Mutating a minibinder against ribosomal protein L9

The target is 50S ribosomal protein L9, a component of the large ribosomal subunit, from an Oscillospiraceae bacterium. The sequence used here may cover just one domain.

Target sequence: MAVEADNAALNELKNREEAAAHHKKEEIAAANETAARLDGKTVEIKAKAGAGGKLFGSVTSKEIAAEIKNTLGIEIDRKKMQVADIKNFGEYTAEIKLYHGITAKLTVKVSE

The site combines one face of a helix with neighbouring loops and a strand. A helical minibinder of 63 residues meets it through its first and third helices.

Starting design: SIERERRERFVRNNVAILRELYGEKAVRAFLRVVRKNAGKETDEFLAIPAKAFRYLLELFGNQ

Computed backbone of the complex, before any changes:
């Protein structure tokens, strides 16, 4: 009775650990594939600026993530993106951390 | 070139992960796929070894 309950609990724990290990491998594989599709790509964002090329607003990680989805069909978490404040026309590098040890670098071109 | 840097970063990162998790057998298997596809256009090159990487994680992780 107690031995059977202990074996059932151990089997359930083993099943949960195997599912977690599979999920982790899926996360690593998916991150690697997303990075392969994203790394080295360029997205263009059209913006309006005043004299001297200063934007009327700024380009944020939210807008960059939206453009990645619209142009490349890739959904990313904007909170995992690191990019400088974009307040002028130009080219900027956005770095996206998809998983520990897996990053992608994207060029953001801001022009009129 | 940007394309060369994409390929090198991809290969380096995948090799580092496979070596850490499963050792040189997994690395050698991955590099065989990389070499077989080295002549392809970069986007296609990256896609095929990325699928091989997933396969190797599953194959070696089930042992």
């Amino acid at each position: 009775m107690a031995v059977e309950a202990d074996n059932a609990a151990l089997n359930e724990l083993k099943n949960r650990e195997e599912a977690a290990a599979h999920h982790k491998k899926e996360e690593i594989a998916a991150a690697n594939e997303t990075a392969a599709r994203l790394d080295g790509k360029t997205v263009e964002i059209k913006a309006k600026a005043g004299a001297g090329g200063k934007l009327f607003g700024s380009v944020t990680s939210k807008e960059i993530a939206a453009e990645i989805k619209n142009t490349l069909g890739i959904e990313i978490d904007r909170k995992k993106m690191q990019v400088a404040d974009i307040k002028n026309f130009g080219e900027y590098t956005a770095e996206i951390k998809l998983y520990h040890g897996i990053t992608a670098k994207l060029t953001v071109k801001v022009s009129e | 070139s940007i394309e060369r840097e994409r390929r090198e970063r991809f290969v380096r990162n995948n090799v580092a992960i496979l070596r850490e998790l499963y050792g040189e057998k997994a690395v050698r298997a991955f590099l065989r796929v990389v070499r077989k596809n080295a002549g392809k256009e970069t986007d296609e090159f990256l896609a095929i070894p990325a699928k091989a990487f997933r396969y190797l994680l599953e194959l070696f992780g089930n042992q």

On the target, the helix presents acidic E26 and E33, polar N32 and nonpolar I28, A29 and A36. D39, G40 and K41 follow in a loop, and I102 lies on the strand. Every structure and effect described here comes from a computer prediction of how the chains fit together, not from measurement. Each round makes one mutation in the binder and compares the result with the running best, initially the starting design.

What happens with R to K at position 9, in the first helix, where the arginine forms a salt bridge with the target's D39? The variant scores far below the running best, and no reliable pose emerges. Lysine keeps the charge, so the bridge may depend on arginine's longer reach and forked tip.

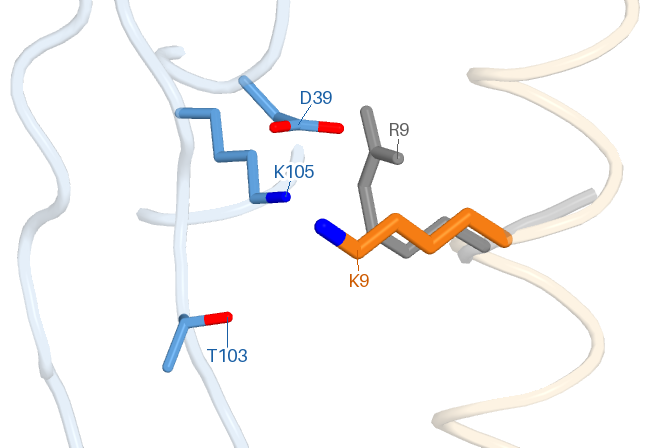
R to K at position 9, overlaid on the earlier pose near target D39, T103 and K105, with the old side chain gray, the new one orange and target residues blue. The close-ups each come from a single predicted structure, whose polar contacts are dashed; the text goes by what most predictions agree on, which may be fewer bonds.

Round 2 makes E to Y at position 58, in the third helix, where the glutamate lies near the target's likewise negative E26. How does it fare? It is predicted to boost binding and becomes the running best. The tyrosine rests against target H22 and K25 and hydrogen bonds to the side chain and backbone of E26. Removing a repulsion and adding contacts probably both help.

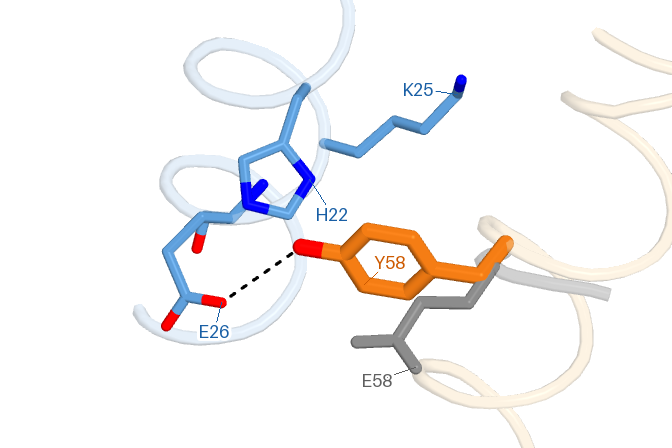
E to Y at position 58, with target H22, K25 and E26.

The binder's R6, in the first helix, hydrogen bonds to the target backbone at A36 and D39 and lies against D39 and G40, close to positive K41. What does R to E at position 6 do? It is predicted to diminish binding sharply, leaving the placement uncertain. Glutamate might complement K41, but it cannot donate those hydrogen bonds and would bring negative charge toward D39.

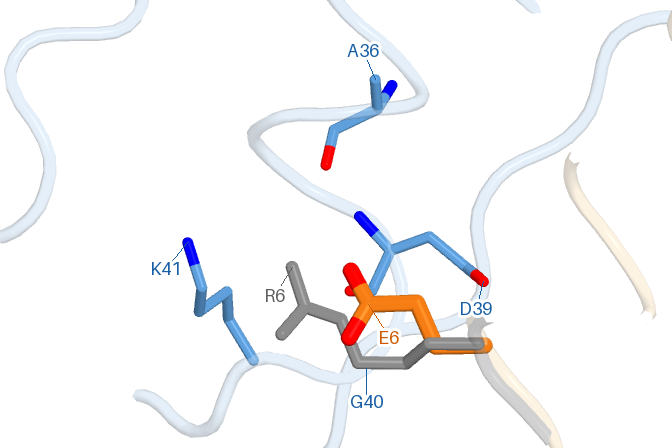
R to E at position 6, overlaid on the earlier pose near target A36, D39, G40 and K41.

What about L to F at position 46, a third-helix leucine that touches the target's A36? This scores below the running best. The ring still touches A36, and the binder's I17 gains contact with target I28, so the contacts offer no clear explanation.

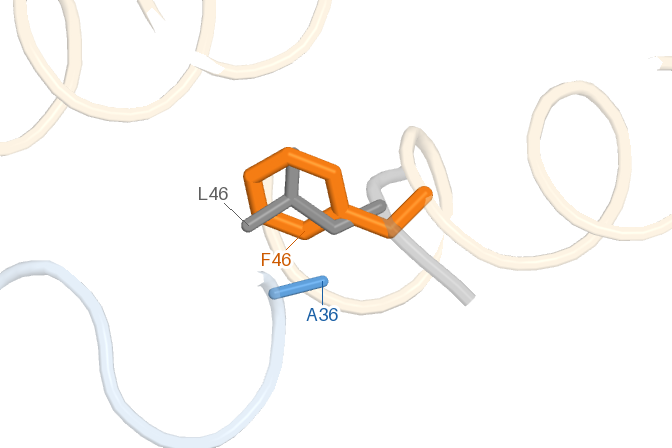
L to F at position 46, with target A36.

In the first helix, the binder's N13 only grazes the target's G101. What follows from N to Q at position 13? The variant scores far above the running best and replaces it. The glutamine sits against target I102 and hydrogen bonds to both the backbone and side chain of T103. One extra carbon apparently brings the amide within reach of the strand.

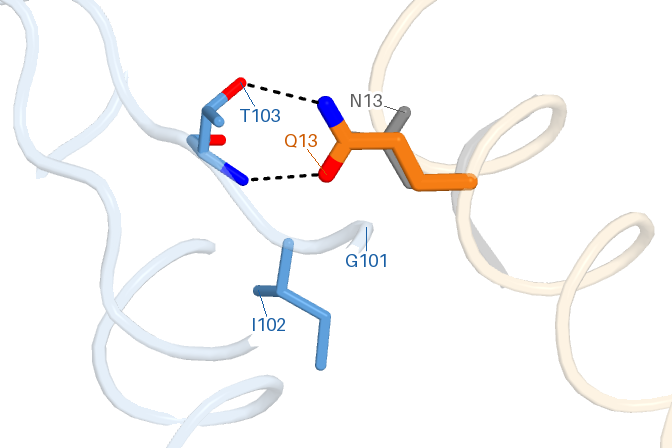
N to Q at position 13, with target G101, I102 and T103.

Round 6 tries A to S at position 47, a third-helix residue with no stable target contact. What is the effect? The variant scores about level with the running best, which stays in place. Serine makes no lasting contact either, and a new touch between the binder's Q13 and target G101 brings no evident benefit.

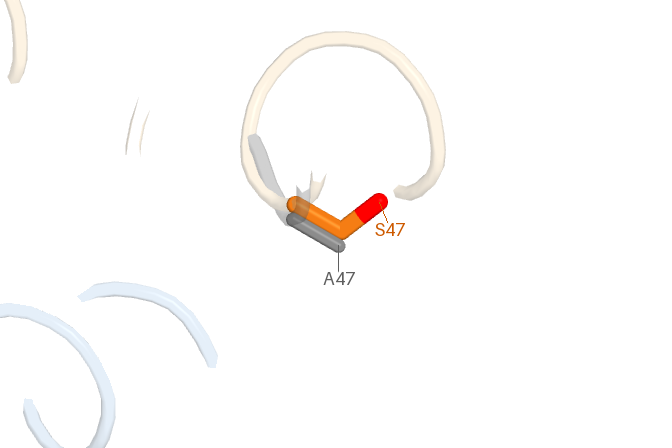
A to S at position 47, with no target residue near enough to draw.

How does I to V at position 48 compare, given that this third-helix isoleucine has no consistent contact with the target? Predicted binding is essentially unchanged, and the mutation is not kept. Valine also stays clear of the target, and the lost carbon seems dispensable.

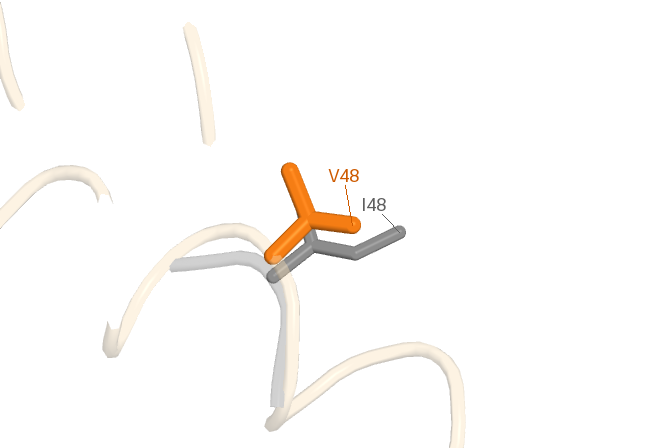
I to V at position 48, with no target residue near enough to draw.

The binder's I17, in the first helix, leans on the target's I102. What comes of I to Q at position 17? It scores far below the running best, with no dependable binding pose. A polar amide is probably a poor substitute in a snug pairing of hydrophobic side chains.

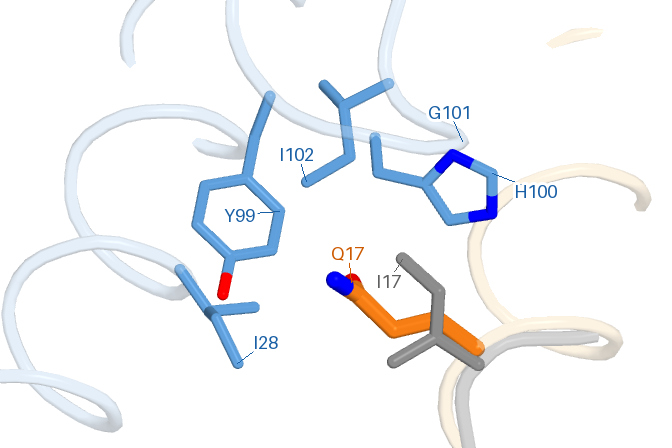
I to Q at position 17, overlaid on the earlier pose near target I28, Y99 and I102.

In the running best, R6 hydrogen bonds to the backbone of target D39 and lies against D39 and G40, still near K41. How does R to K at position 6 fare? The mutation is predicted to diminish binding greatly, and the complex has no trustworthy arrangement. Positive charge alone appears insufficient, which points to arginine's flat, hydrogen-bonding tip.

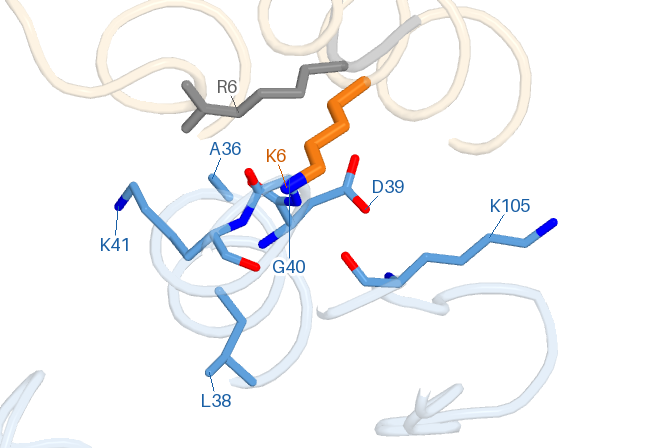
R to K at position 6, overlaid on the earlier pose near target D39, G40 and K41.

What about R to K at position 12, a first-helix arginine that holds no steady contact with the target? The two designs score much the same, so the running best stands. Lysine does not engage the target either, though the binder's Q13 picks up target G101. Unlike at positions 6 and 9, there seems to be no interaction here for the swap to spoil.

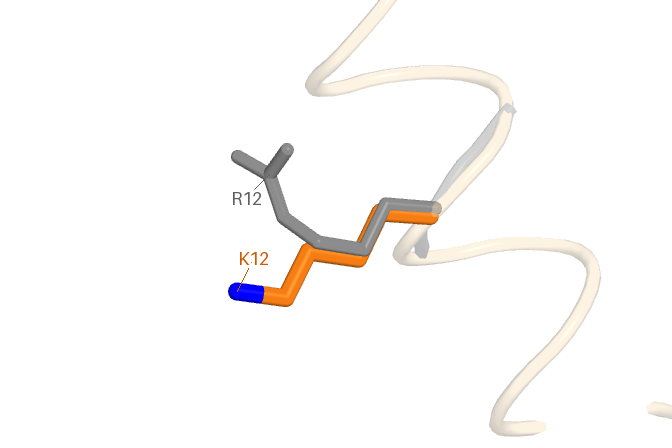
R to K at position 12, with no target residue near enough to draw.

Round 11 makes F to I at position 10, in the first helix, where the ring covers the target's A36. What results? The variant falls far below the running best in score and cannot be placed with confidence. A shorter, branched side chain may be unable to reproduce the ring's fit over the small alanine.

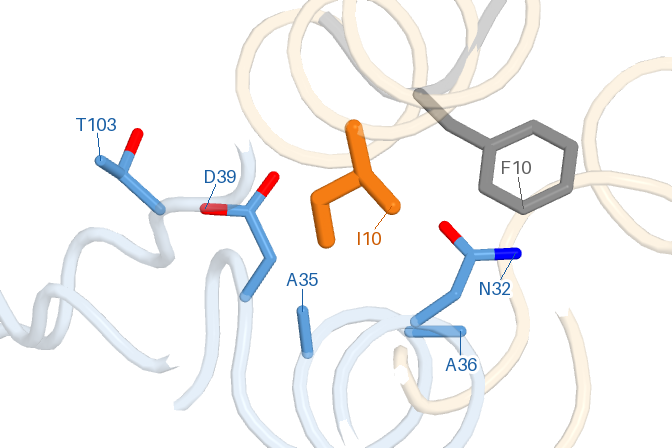
F to I at position 10, overlaid on the earlier pose near target N32, A36 and D39.

The binder's F53, in the third helix, presses against the target's I28 and N32. What does F to Y at position 53 do? It is predicted to diminish binding severely, and no convincing pose is found. Only a hydroxyl is added, suggesting a close fit with little room for a polar group at the ring's tip.

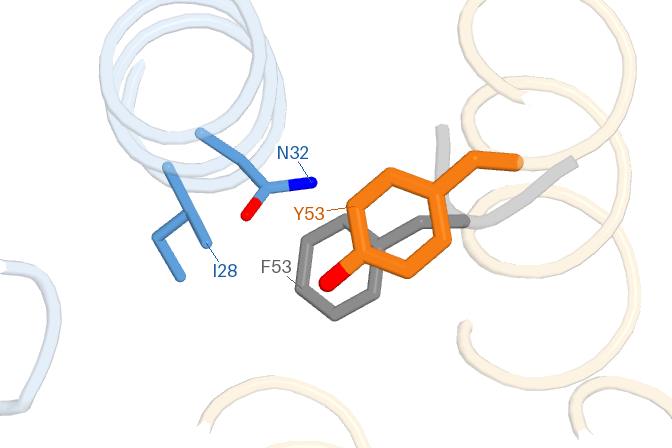
F to Y at position 53, overlaid on the earlier pose near target I28 and N32.

How does the design respond to F to L at position 30, a second-helix residue with no regular target contact? It scores far below the running best and loses a well-defined pose. Interface contacts do not account for this. The ring may support the binder's own fold and so help position the other two helices.

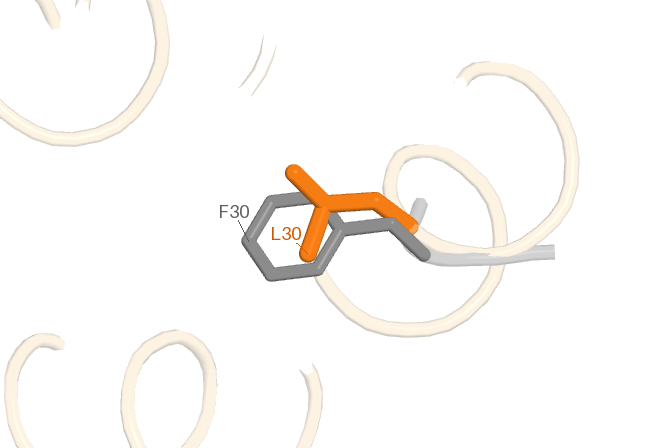
F to L at position 30, with no target residue near enough to draw.

What happens with R to Y at position 6, replacing the arginine that lies along target D39 and G40 and bonds to the D39 backbone? The variant scores below the running best, though by less than the glutamate and lysine versions do. Tyrosine touches target G40 and K105 but lacks the backbone bond. Elsewhere, the binder's R9 gains a hydrogen bond to target T103, F10 meets N32 and A50 meets E33, while I2 leaves G40 and R9 stops packing against D39. A flat ring may partly stand in for arginine without holding the loop as well.

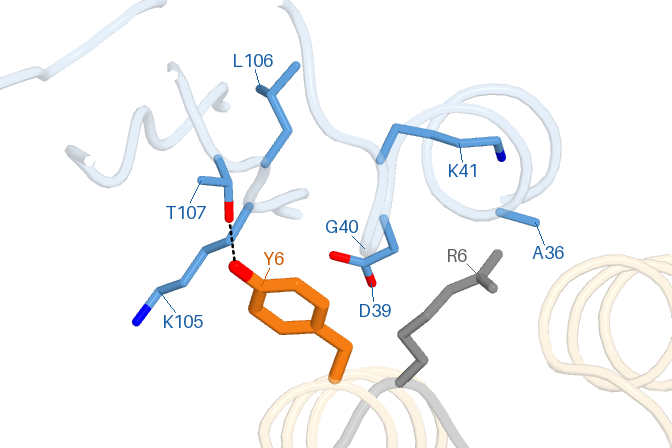
R to Y at position 6, with target D39, G40, K41 and K105.

Round 15 tries F to V at position 53, the ring that meets target I28 and N32. How does it compare? A large drop in binding is predicted. Valine hardly reaches N32 and misses I28, while the binder's F10 loses target A36 and Y58 loses K25. Together with the tyrosine result, this suggests a space closely matched to phenylalanine.

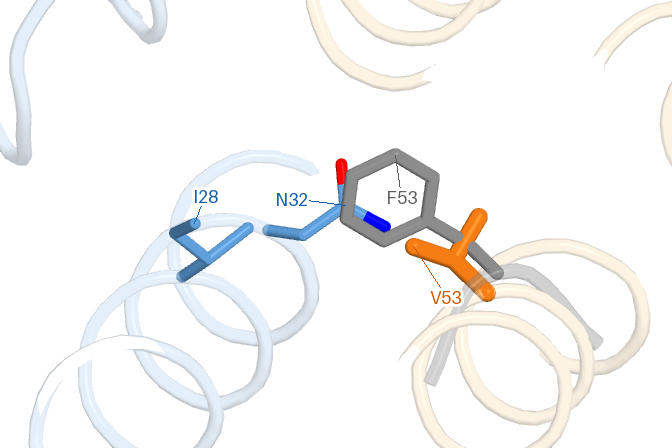
F to V at position 53, with target I28 and N32.

What is the effect of F to Y at position 10, where the ring sits on the target's A36? It scores far below the running best. Tyrosine keeps A36 and both touches and hydrogen bonds to target N32, but the binder's I2 and R9 lose their packing against target G40 and D39. The hydroxyl may shift the first helix off the loop, so a new hydrogen bond need not be a net gain.

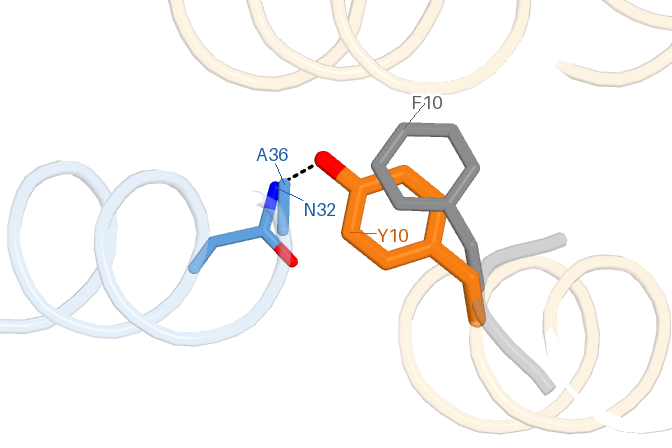
F to Y at position 10, with target N32 and A36.

And how does I to F at position 17 fare, at the isoleucine that contacts target I102? It is predicted to diminish binding, though less than glutamine does. The ring reaches target I28 and Y99 as well as I102, but the binder's R9 no longer packs against D39. The position seems to prefer a hydrophobic residue, with extra bulk perhaps disturbing how the helix sits.

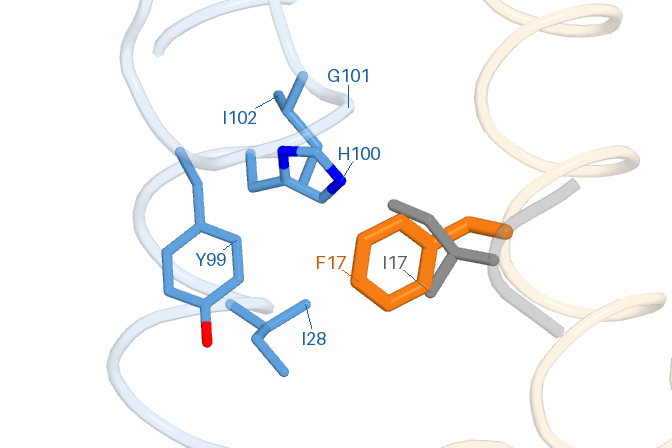
I to F at position 17, with target I28, Y99 and I102.

The overall best design comes from round 5 and carries two mutations, E to Y at position 58 and N to Q at position 13. It scores far above the starting design, and its interface is predicted with confidence.

Final design: SIERERRERFVRQNVAILRELYGEKAVRAFLRVVRKNAGKETDEFLAIPAKAFRYLLYLFGNQ

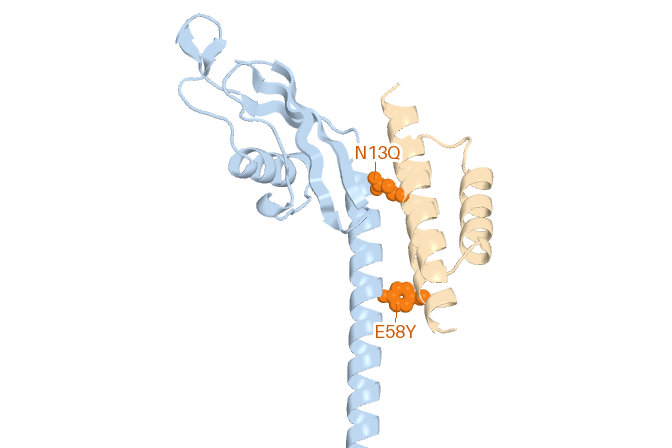
The whole final complex, with the target pale blue, the binder pale orange and the side chains that differ from the start as orange spheres.

Against this target, the predictions favor arginines at binder positions 6 and 9 to hold the loop around target D39, one through its backbone and one through a salt bridge. They favor phenylalanines at binder positions 10 and 53, over target A36 and against I28 and N32 respectively. Along the strand, they favor a compact hydrophobic residue at binder position 17 against target I102, and a glutamine at 13 long enough to hydrogen bond with T103. Near target H22, K25 and E26, they favor tyrosine over an acid at binder position 58. The binder's N14 also bonds to target N32, R54 forms salt bridges with E26 and E33, and L57 covers I28 and A29, though none of these three is tested.

The predictions argue against lysine in place of either loop-binding arginine, an acid or tyrosine at binder position 6, and hydroxyls or smaller side chains at 10 and 53. They also disfavor glutamine at 17, phenylalanine at 17 or 46, and leucine in place of F30, even though that residue lies away from the target. Conservative mutations at binder positions 12, 47 and 48 appear to be tolerated but bring no predicted gain.